# Substitutions in a minibinder against armadillo repeat-containing protein 7

The target is armadillo repeat-containing protein 7 from a deuterostome, possibly a single domain of it. The site is a helical surface that mixes hydrophobic patches with polar and charged side chains.

Target sequence: MWKKGSSEGSDRFEYLQTLVTEFQDTDSDEAREQVLANLANFAYDPKNMEHLRELQVPDLFLDMLTEENDNFVEFGMGGLCNLSMDPECRRVILESRGISLVTNCLSSRREETVLSAITTLMNLATPSSRSEIADPAVLQCMLRFSLSESPRLRSLAAVFLQDCCTAEQAARAERQMTQGRQTAVGIPLPEIPHPEN

Starting minibinder, 84 residues: MRIITIYGYYLPAYILKRILERMEKSGDFDDEEAEELLEAFKDDFKEWIKELGTEEKLKELLKSMSDDEEYVEIVIEILKRVLE

Co-folded model of the target and the binder:
Amino acid sequence: MWKKGSSEGSDRFEYLQTLVTEFQDTDSDEAREQVLANLANFAYDPKNMEHLRELQVPDLFLDMLTEENDNFVEFGMGGLCNLSMDPECRRVILESRGISLVTNCLSSRREETVLSAITTLMNLATPSSRSEIADPAVLQCMLRFSLSESPRLRSLAAVFLQDCCTAEQAARAERQMTQGRQTAVGIPLPEIPHPEN
Amino acid sequence: MRIITIYGYYLPAYILKRILERMEKSGDFDDEEAEELLEAFKDDFKEWIKELGTEEKLKELLKSMSDDEEYVEIVIEILKRVLE
Repeated sequence: MWKKGSSEGSDRFEYLQTLVTEFQDTDSDEAREQVLANLANFAYDPKNMEHLRELQVPDLFLDMLTEENDNFVEFGMGGLCNLSMDPECRRVILESRGISLVTNCLSSRREETVLSAITTLMNLATPSSRSEIADPAVLQCMLRFSLSESPRLRSLAAVFLQDCCTAEQAARAERQMTQGRQTAVGIPLPEIPHPEN
Repeated sequence: MRIITIYGYYLPAYILKRILERMEKSGDFDDEEAEELLEAFKDDFKEWIKELGTEEKLKELLKSMSDDEEYVEIVIEILKRVLE
């Protein structure tokens, strides 16, 4: 059997392999950061998706999400955001507990990481994953982001709330936030304005 | 060391894809909602368009997202208006 097109892509595959090998072999965090950024940027081109899957780059990015180095987390999350545009990479991410790992990135102090996480969750929403994506904890994050002073966070969270849950689910999540504030052990939480529907 | 912004291509492209999908799904286009979203990411779009290079490359990308050339042209016109 003959694989058409593979000879035209072999230089690209070998280059990407070189990047993955450097990530694994180097002692330099700065070099690792640069390689992650480069791999994430190659993920924007659909022509690279099969190569990146063969090199297990989706798993590499997922492994970065639990690192203490904030640059590793940001570049891994941005890489997954790019990969989530591809149907086959979406399947890999979903099968590898990607929703849970990506959801944890919503608590990042880096806006770029949070924006990539929101976008990735929206891309991962399928009929079978929808209930996990619309988890009450996730919806509470989006409700808080929709009140952010950041126009990017505010508008992207609003899109999430329009597309990834029902108004009933959002209202339930809002009540849970208010109830938690009222039942906190003597220290009131900041009041959260009611979202407009 | 300079760190390359990863979002430069896909977050702006995601936003445009979402706008096109709403236009195709509803048949009723809400210019204000689209303009608010594009305005929020205005600086991201300016950087993204510099890296993309030409309006023709932008059209090629949008045509890969939608078969409806009229919607593609409308989105381009709105984006240009926002970036003035």

All structures here are models, and every effect on binding is a computed estimate, untested by experiment.

The binder initially meets the target through its N-terminal loop and first two helices. Each mutant is built on the working design, the best so far, and its substitutions carry forward only if it ranks higher.

## T5Q + Y9M + R18A

Binder loop residue Thr5 grazes target Asn41. In helix 1, Tyr9 has no lasting contact, while Arg18 forms a salt bridge with target Asp163. Predicted affinity decreases. Met9 reaches target Tyr44, but Gln5 and Ala18 disengage and helix 1 loses other packing. The missing salt bridge plausibly contributes.

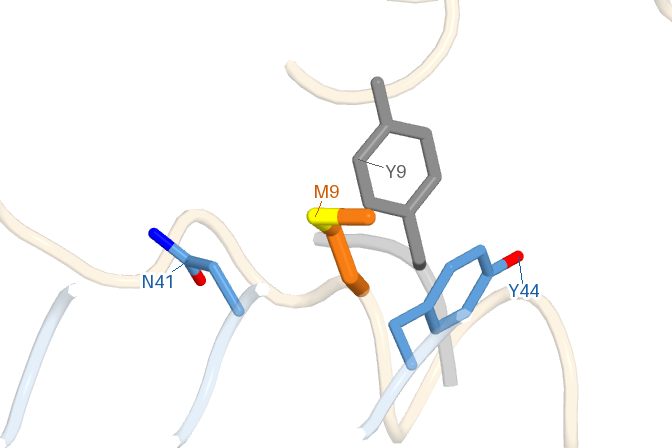
Y9M near target Asn41 and Tyr44, with the old side chain gray, the new one orange and target residues blue. Here and below, any dashes link polar atoms that lie close in one sampled model; the text goes by what most predictions agree on, which may be fewer bonds.

## M1P + I6V + Y7V

These loop residues make only glancing contacts: Met1 with target Glu30 and Gln34, Ile6 with Asn41, and Tyr7 with Gly78. The mutant ranks about level and is set aside. The pose shifts and binder Tyr10 trades partners, but the replacements remain loosely engaged, which may explain the tie.

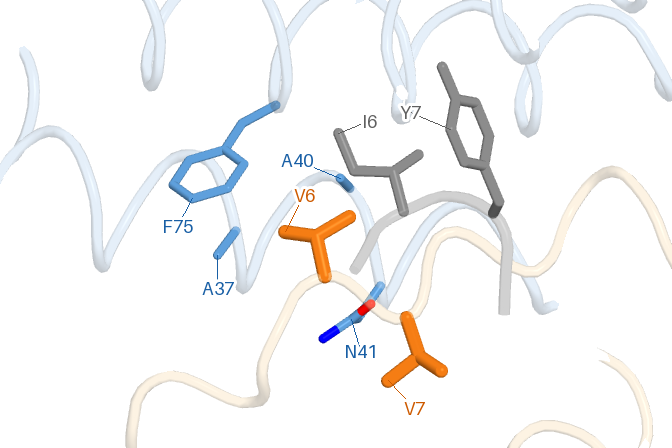
Y7V and I6V near target Ala37, Asn41 and Phe75, with the old binder overlaid on the new pose.

## I6K + A40V + F41Y + D44E

Binder Ile6 skims target Asn41. In helix 2, Ala40 rests on target Pro151, Phe41 lies against target Leu115 and Arg152, and Asp44 pairs with that arginine. The mutant is predicted to bind more weakly. In a shifted pose, Lys6 gains a backbone hydrogen bond to target Asn41 and Tyr41 moves to target Val159. Val40 and Glu44 keep only faint contact, suggesting that helix 2 loses its anchorage.

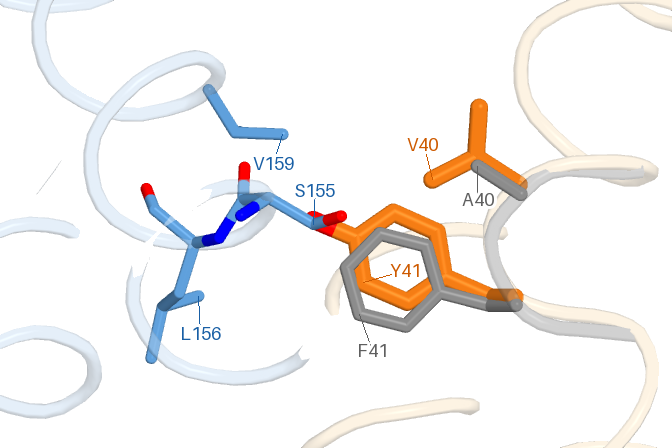
F41Y and A40V near target Ser155, Leu156 and Val159, with the old binder overlaid on the new pose.

## R2H + R22Q + F41Y

Binder Arg2 brushes target Gln34, Arg22 in helix 1 hydrogen-bonds to target Gln162, and Phe41 covers target Leu115 and Arg152. This set ranks lower. Gln22 loses its hydrogen bond, while Tyr41 bonds to the target Arg152 backbone but leaves Leu115. The new polar contact may not repay the lost hydrophobic one.

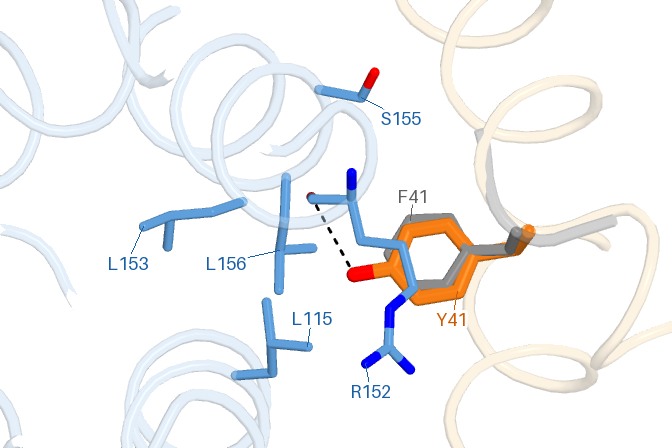
F41Y among target Leu115, Arg152 and Leu156.

## I3W + I4S + Y9V + F41Y

Loop residue Ile3 sits on target Phe75, and Ile4 grazes target Gln34 and Ala37. Binder Tyr9 is unengaged, and Phe41 spans target Leu115 and Arg152. The combination is predicted to diminish binding. Trp3 leaves target Phe75, Ser4 disengages, and Val9 only skims target Tyr44. Tyr41 again gives up target Leu115, a possible shared cost in these tyrosine mutants.

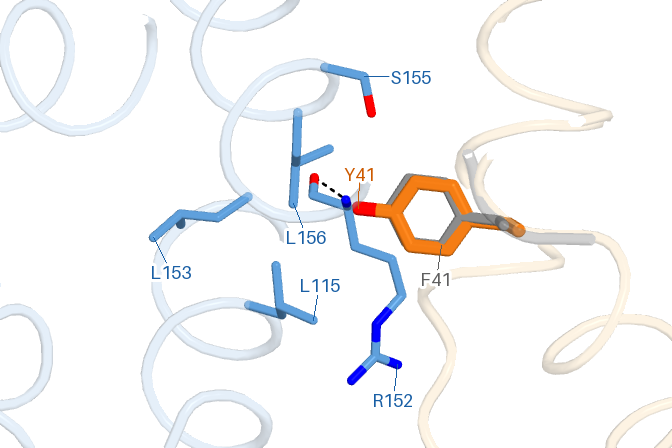
F41Y beside target Leu115, Arg152 and Ser155.

## E33R + L37I + A40S

Along binder helix 2, Glu33 lightly meets target Gln162, Leu37 covers target Ser155 and Val159, and Ala40 touches target Pro151. Predicted affinity decreases. Arg33 and Ser40 add hydrogen bonds to target Gln162 and Ser155, respectively, but Ile37 loses Ser155. Surface hydrogen bonds compete with water and may not offset poorer packing.

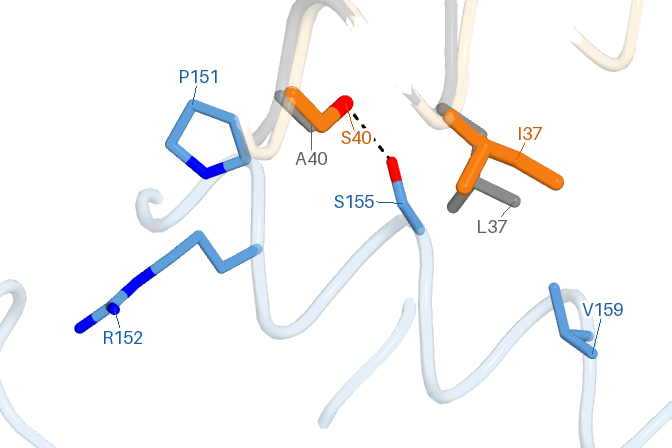
A40S and L37I near target Pro151, Ser155 and Val159.

## R2P + Y9F + Y10A

Binder Arg2 grazes target Gln34. Early in helix 1, Tyr9 has no steady partner, while Tyr10 occupies target Tyr44, Asn82 and Met85. The mutant ranks far higher and becomes the working design.

Phe9 takes over target Tyr44 and Met85 and makes a backbone hydrogen bond to Asn82. Ala10 fits against target Cys81 and Met85, and Pro2 is unengaged. The pose shifts, costing some helix 1 packing but letting binder Thr5 and Tyr7 form backbone hydrogen bonds with target Asn41. Less bulk at position 10 probably lets the loop settle, although no substitution is tested alone.

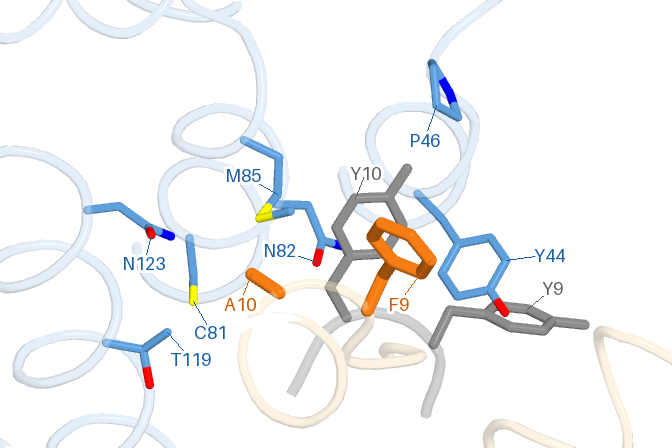
Y10A and Y9F near target Tyr44, Cys81, Asn82 and Met85.

## E47D + L52V + S64R

Binder Glu47 and Leu52 in helix 2 and Ser64 in helix 3 lack stable target contacts. The mutant is predicted to bind more weakly. The replacements are equally unengaged, yet binder Arg18 and Phe41 lose some packing. Direct contacts do not explain this result.

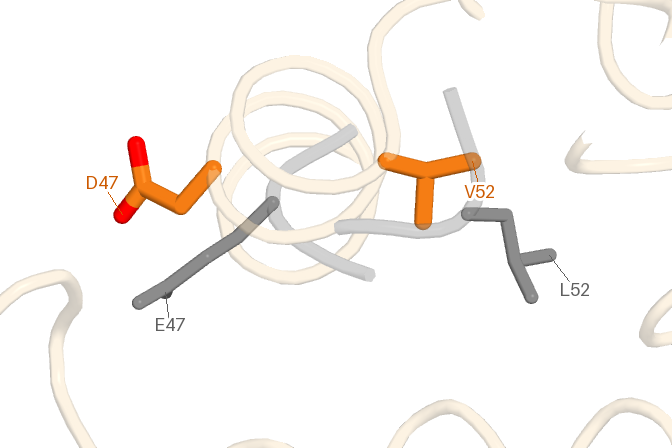
L52V and E47D, with no target residue near enough to draw.

## Y7L + R22E + A40L

Binder Tyr7 now leans on target Asn41 and makes backbone hydrogen bonds to Asn41 and Asn82. Binder Arg22 has no partner, and Ala40 meets target Pro151. Predicted affinity decreases sharply. Leu7 keeps the bonds without the packing, and Glu22 stays unengaged. Leu40 leaves target Pro151 while Leu37 loses target Val159, so added bulk may unseat helix 2.

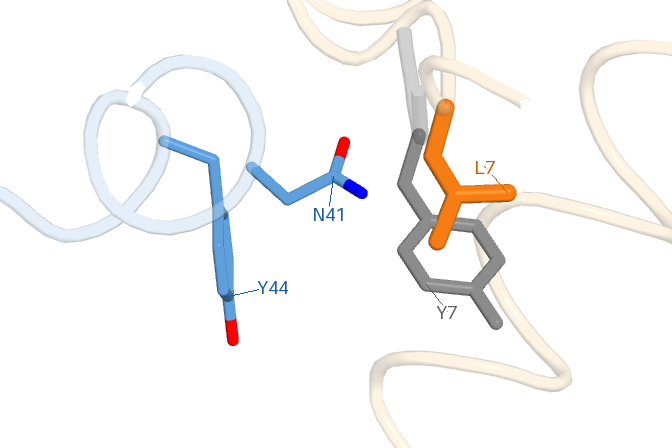
Y7L near target Asn41 and Tyr44.

## I4G + I6V + G8K + E51L

In the binder loop, Ile4 contacts target Gln34 and Phe75, Ile6 fills the patch of target Ala37, Ala40, Phe75 and Gly78, and Gly8 skims target Asn82. Glu51 in helix 2 is unengaged. Together the substitutions are predicted to boost binding, and all carry forward.

Lys8 forms a salt bridge with target Glu112, and an unfavorable approach of binder Asp44 to that glutamate disappears. Val6 holds the same patch, Gly4 makes a backbone hydrogen bond to target Gln34, and Leu51 has no lasting contact. Better charge pairing is a likely contributor.

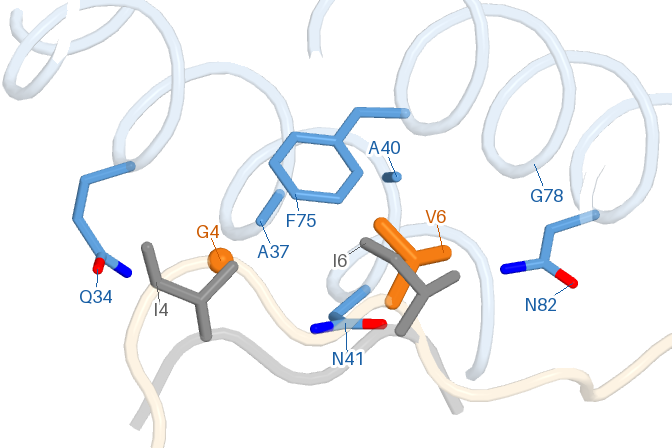
I6V and I4G near target Gln34, Ala37, Ala40 and Phe75.

## Y7R + A10V + L11N + F41K

Binder Tyr7 bonds to target Asn41 and Asn82, and Ala10 nestles against target Cys81 and Met85. Leu11 in helix 1 grazes target Leu115, Thr119 and Leu156, while Phe41 covers target Arg152 and Leu156. The mutant ranks far lower. Its placement is too uncertain to assign contacts. Crowding at position 10 and lost hydrophobic surface are possible causes.

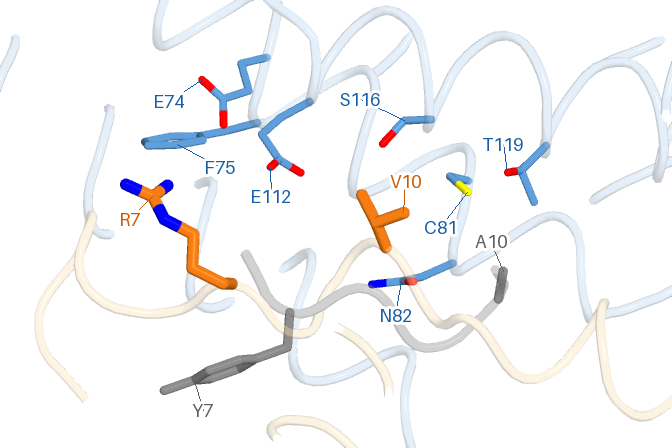
A10V and Y7R overlaid on the earlier design's pose, near target Phe75, Cys81, Asn82 and Glu112.

## Y7R + F9I + R18Q

Binder Tyr7 lies against target Asn41, Phe9 spans target Asn41, Tyr44, Asn82 and Met85, and Arg18 engages target Val159, Gln162 and Asp163. This mutant is predicted to bind much more weakly. Arg7 preserves the tyrosine's contacts, but Ile9 loses both asparagines and Gln18 offers only a hydrogen bond to target Asp163. The missing position 9 ring and salt bridge are the likelier causes.

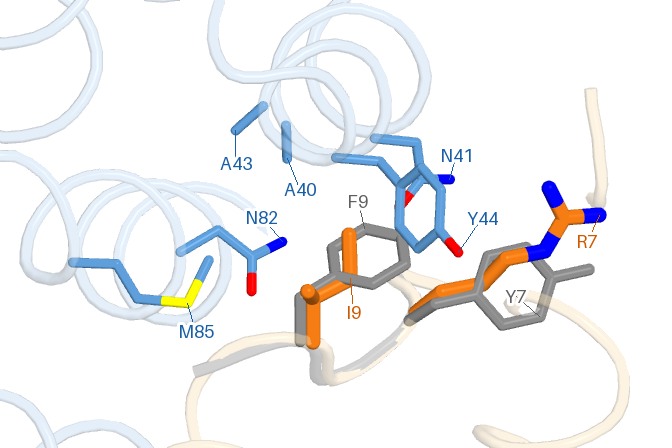
F9I and Y7R near target Asn41, Tyr44, Asn82 and Met85.

## G4E + Y7N + L11A

Binder Gly4 bonds to target Gln34, Tyr7 rests on target Asn41, and Leu11 loosely contacts the target around Thr119. The mutant ranks lower. Glu4 loses the bond, Asn7 retains only backbone bonds, and Ala11 settles on target Thr119. Binder Phe9 and Ala10 also lose contacts with target Asn82, suggesting poorer seating of helix 1.

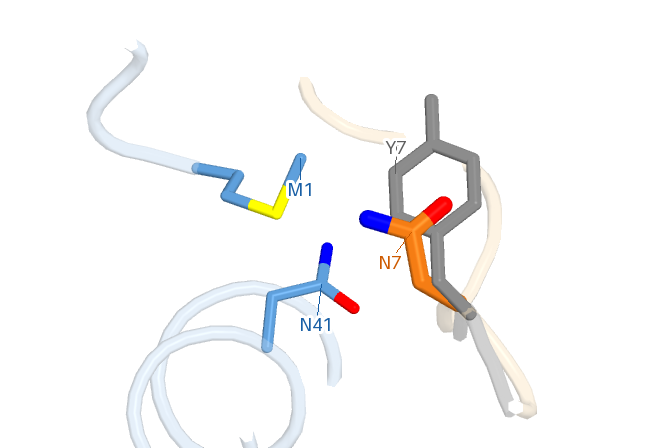
Y7N near target Met1 and Asn41.

## V6I + K8G + I49V + M65L

Binder Val6 fills the patch around target Phe75, and Lys8 pairs with target Glu112. Ile49 in helix 2 and Met65 in helix 3 lack target partners. Predicted affinity decreases. Ile6 misses target Gly78, and Gly8 cannot form the salt bridge. This supports a role for Lys8 without isolating it.

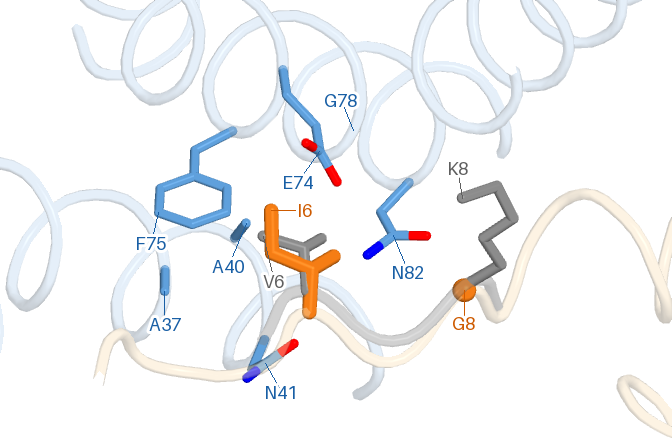
V6I and K8G near target Ala37, Phe75, Gly78 and Asn82.

## F9D + L11M + A40L

Binder Phe9 covers target Tyr44 and Met85, Leu11 skims target Leu115 and Leu156, and Ala40 touches target Pro151. These changes are predicted to diminish binding. The pose shifts: Asp9 hydrogen-bonds to target Ser116, Met11 engages both leucines, and Leu40 meets target Ser155. The new contacts apparently fail to replace the aromatic packing and the lost hold of binder Val6 on target Ala37 and Ala40.

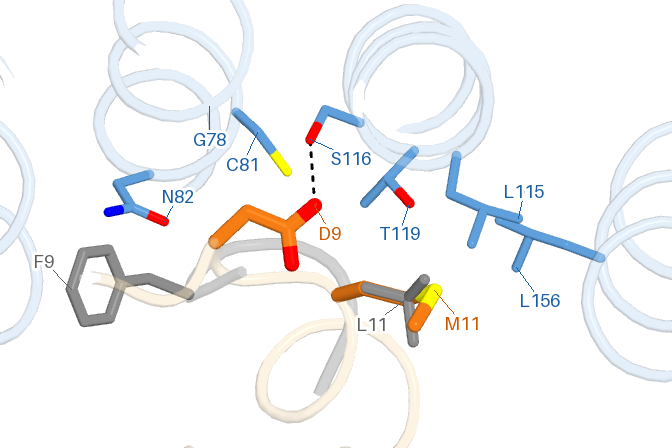
F9D and L11M near target Cys81, Leu115 and Ser116, with the old binder overlaid on the new pose.

## T5Y + A13M + Y14F

Binder Thr5 makes a backbone hydrogen bond to target Asn41. In helix 1, Ala13 grazes target Met85, and Tyr14 contacts target Met122 and bonds to Asp163. Predicted affinity is essentially unchanged, so the working design stays. Tyr5 keeps the backbone bond, and Met13 presses against target Met85. Phe14 trades its hydrogen bond for contact with target Thr119 and Val159, while binder Asp44 nears target Glu112 again. Gains and losses may cancel.

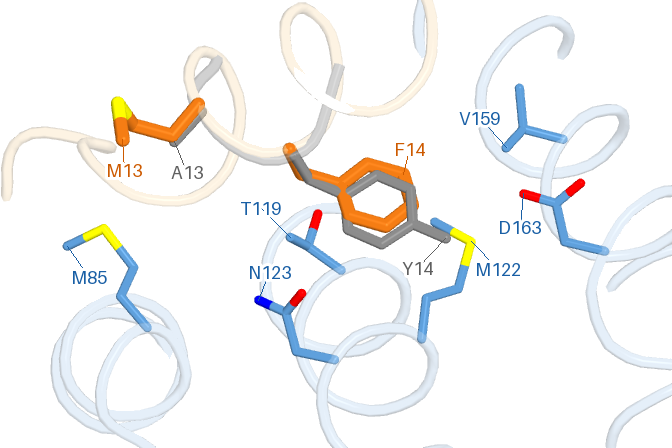
Y14F and A13M near target Met85, Met122, Val159 and Asp163.

## F9M + L37I + F41E

Binder Phe9 spans the surface around target Tyr44, Leu37 meets target Val159, and Phe41 covers target Arg152 and Leu156. Predicted affinity decreases steeply. Met9 retains only target Tyr44, Ile37 disengages, and Glu41 merely brushes target Ser155 without pairing with Arg152. Removing both rings probably strips away important packing.

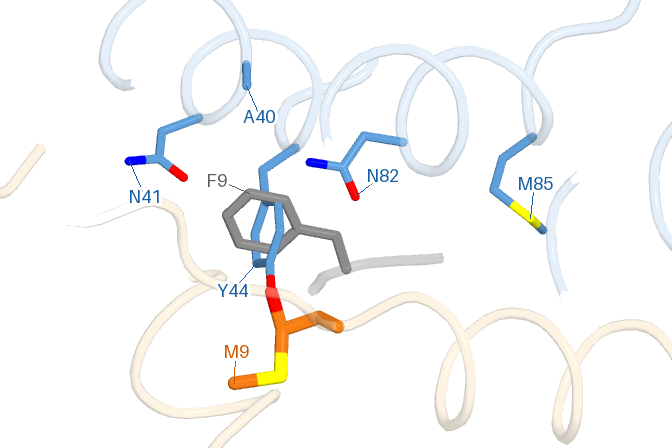
F9M near target Asn41, Tyr44, Asn82 and Met85.

## Y7V + A40D + L61H

Binder Tyr7 bonds to target Asn41 and Asn82, Ala40 rests on target Pro151, and Leu61 in helix 3 has no target partner. The mutant is predicted to bind more tightly and becomes the working design.

Val7 preserves the backbone bonds and the packing against target Asn41. Asp40 touches and hydrogen-bonds to target Ser155, and His61 remains unengaged. Binder Lys8 gains packing with target Leu115 and Ser116, though it nears the like-charged Arg152. Ser40 also bonded to target Ser155 in a lower-ranked mutant, so that bond alone may not explain the gain.

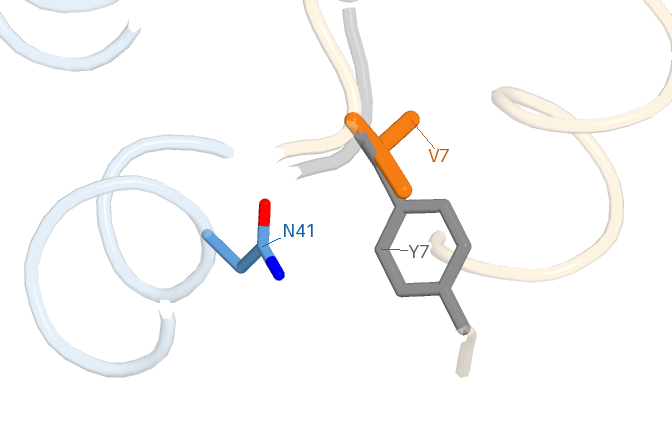
Y7V beside target Asn41.

## The final design

The best design carries R2P + I4G + I6V + Y7V + G8K + Y9F + Y10A + A40D + E51L + L61H. It ranks far above the start and has a confidently modeled interface, in which binder Leu51 now reaches target Asn41 and Tyr44.

Final sequence: MPIGTVVKFALPAYILKRILERMEKSGDFDDEEAEELLEDFKDDFKEWIKLLGTEEKLKEHLKSMSDDEEYVEIVIEILKRVLE

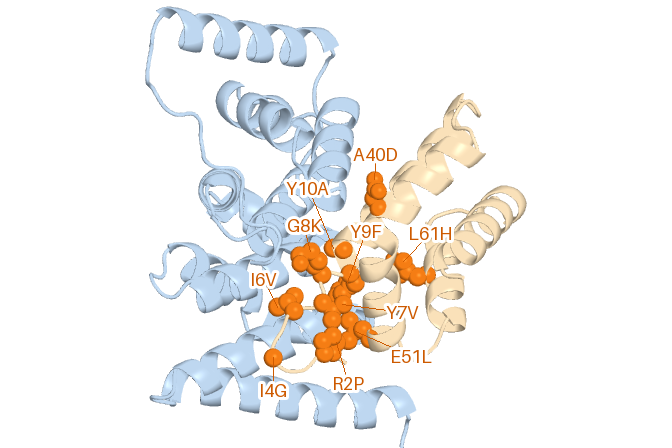
The final complex, with the target pale blue, the binder pale orange and side chains that differ from the start as orange spheres.

## What this target wants from a binder

The predictions favor a loop and first helical turn whose backbone, at positions 5, 7, 9 and 10, hydrogen-bonds to target Asn41 and Asn82. The preferred side chains are a compact hydrophobe at 6 near target Phe75, valine at 7, lysine at 8 for target Glu112, phenylalanine at 9 for target Tyr44 and Met85, and a small alanine at 10.

Farther along, they favor an aromatic ring at 14 against target Met122, arginine at 18 for target Asp163, aspartate at 40 for target Ser155, phenylalanine at 41 against target Arg152 and Leu156, and aspartate at 44 to pair with that arginine.

Mutants rank lower when they carry a nonaromatic residue at 9, lose Arg18 or Phe41, or place isoleucine at 37 or a larger hydrophobe at 40. Because substitutions always come in groups, each of these preferences remains an inference.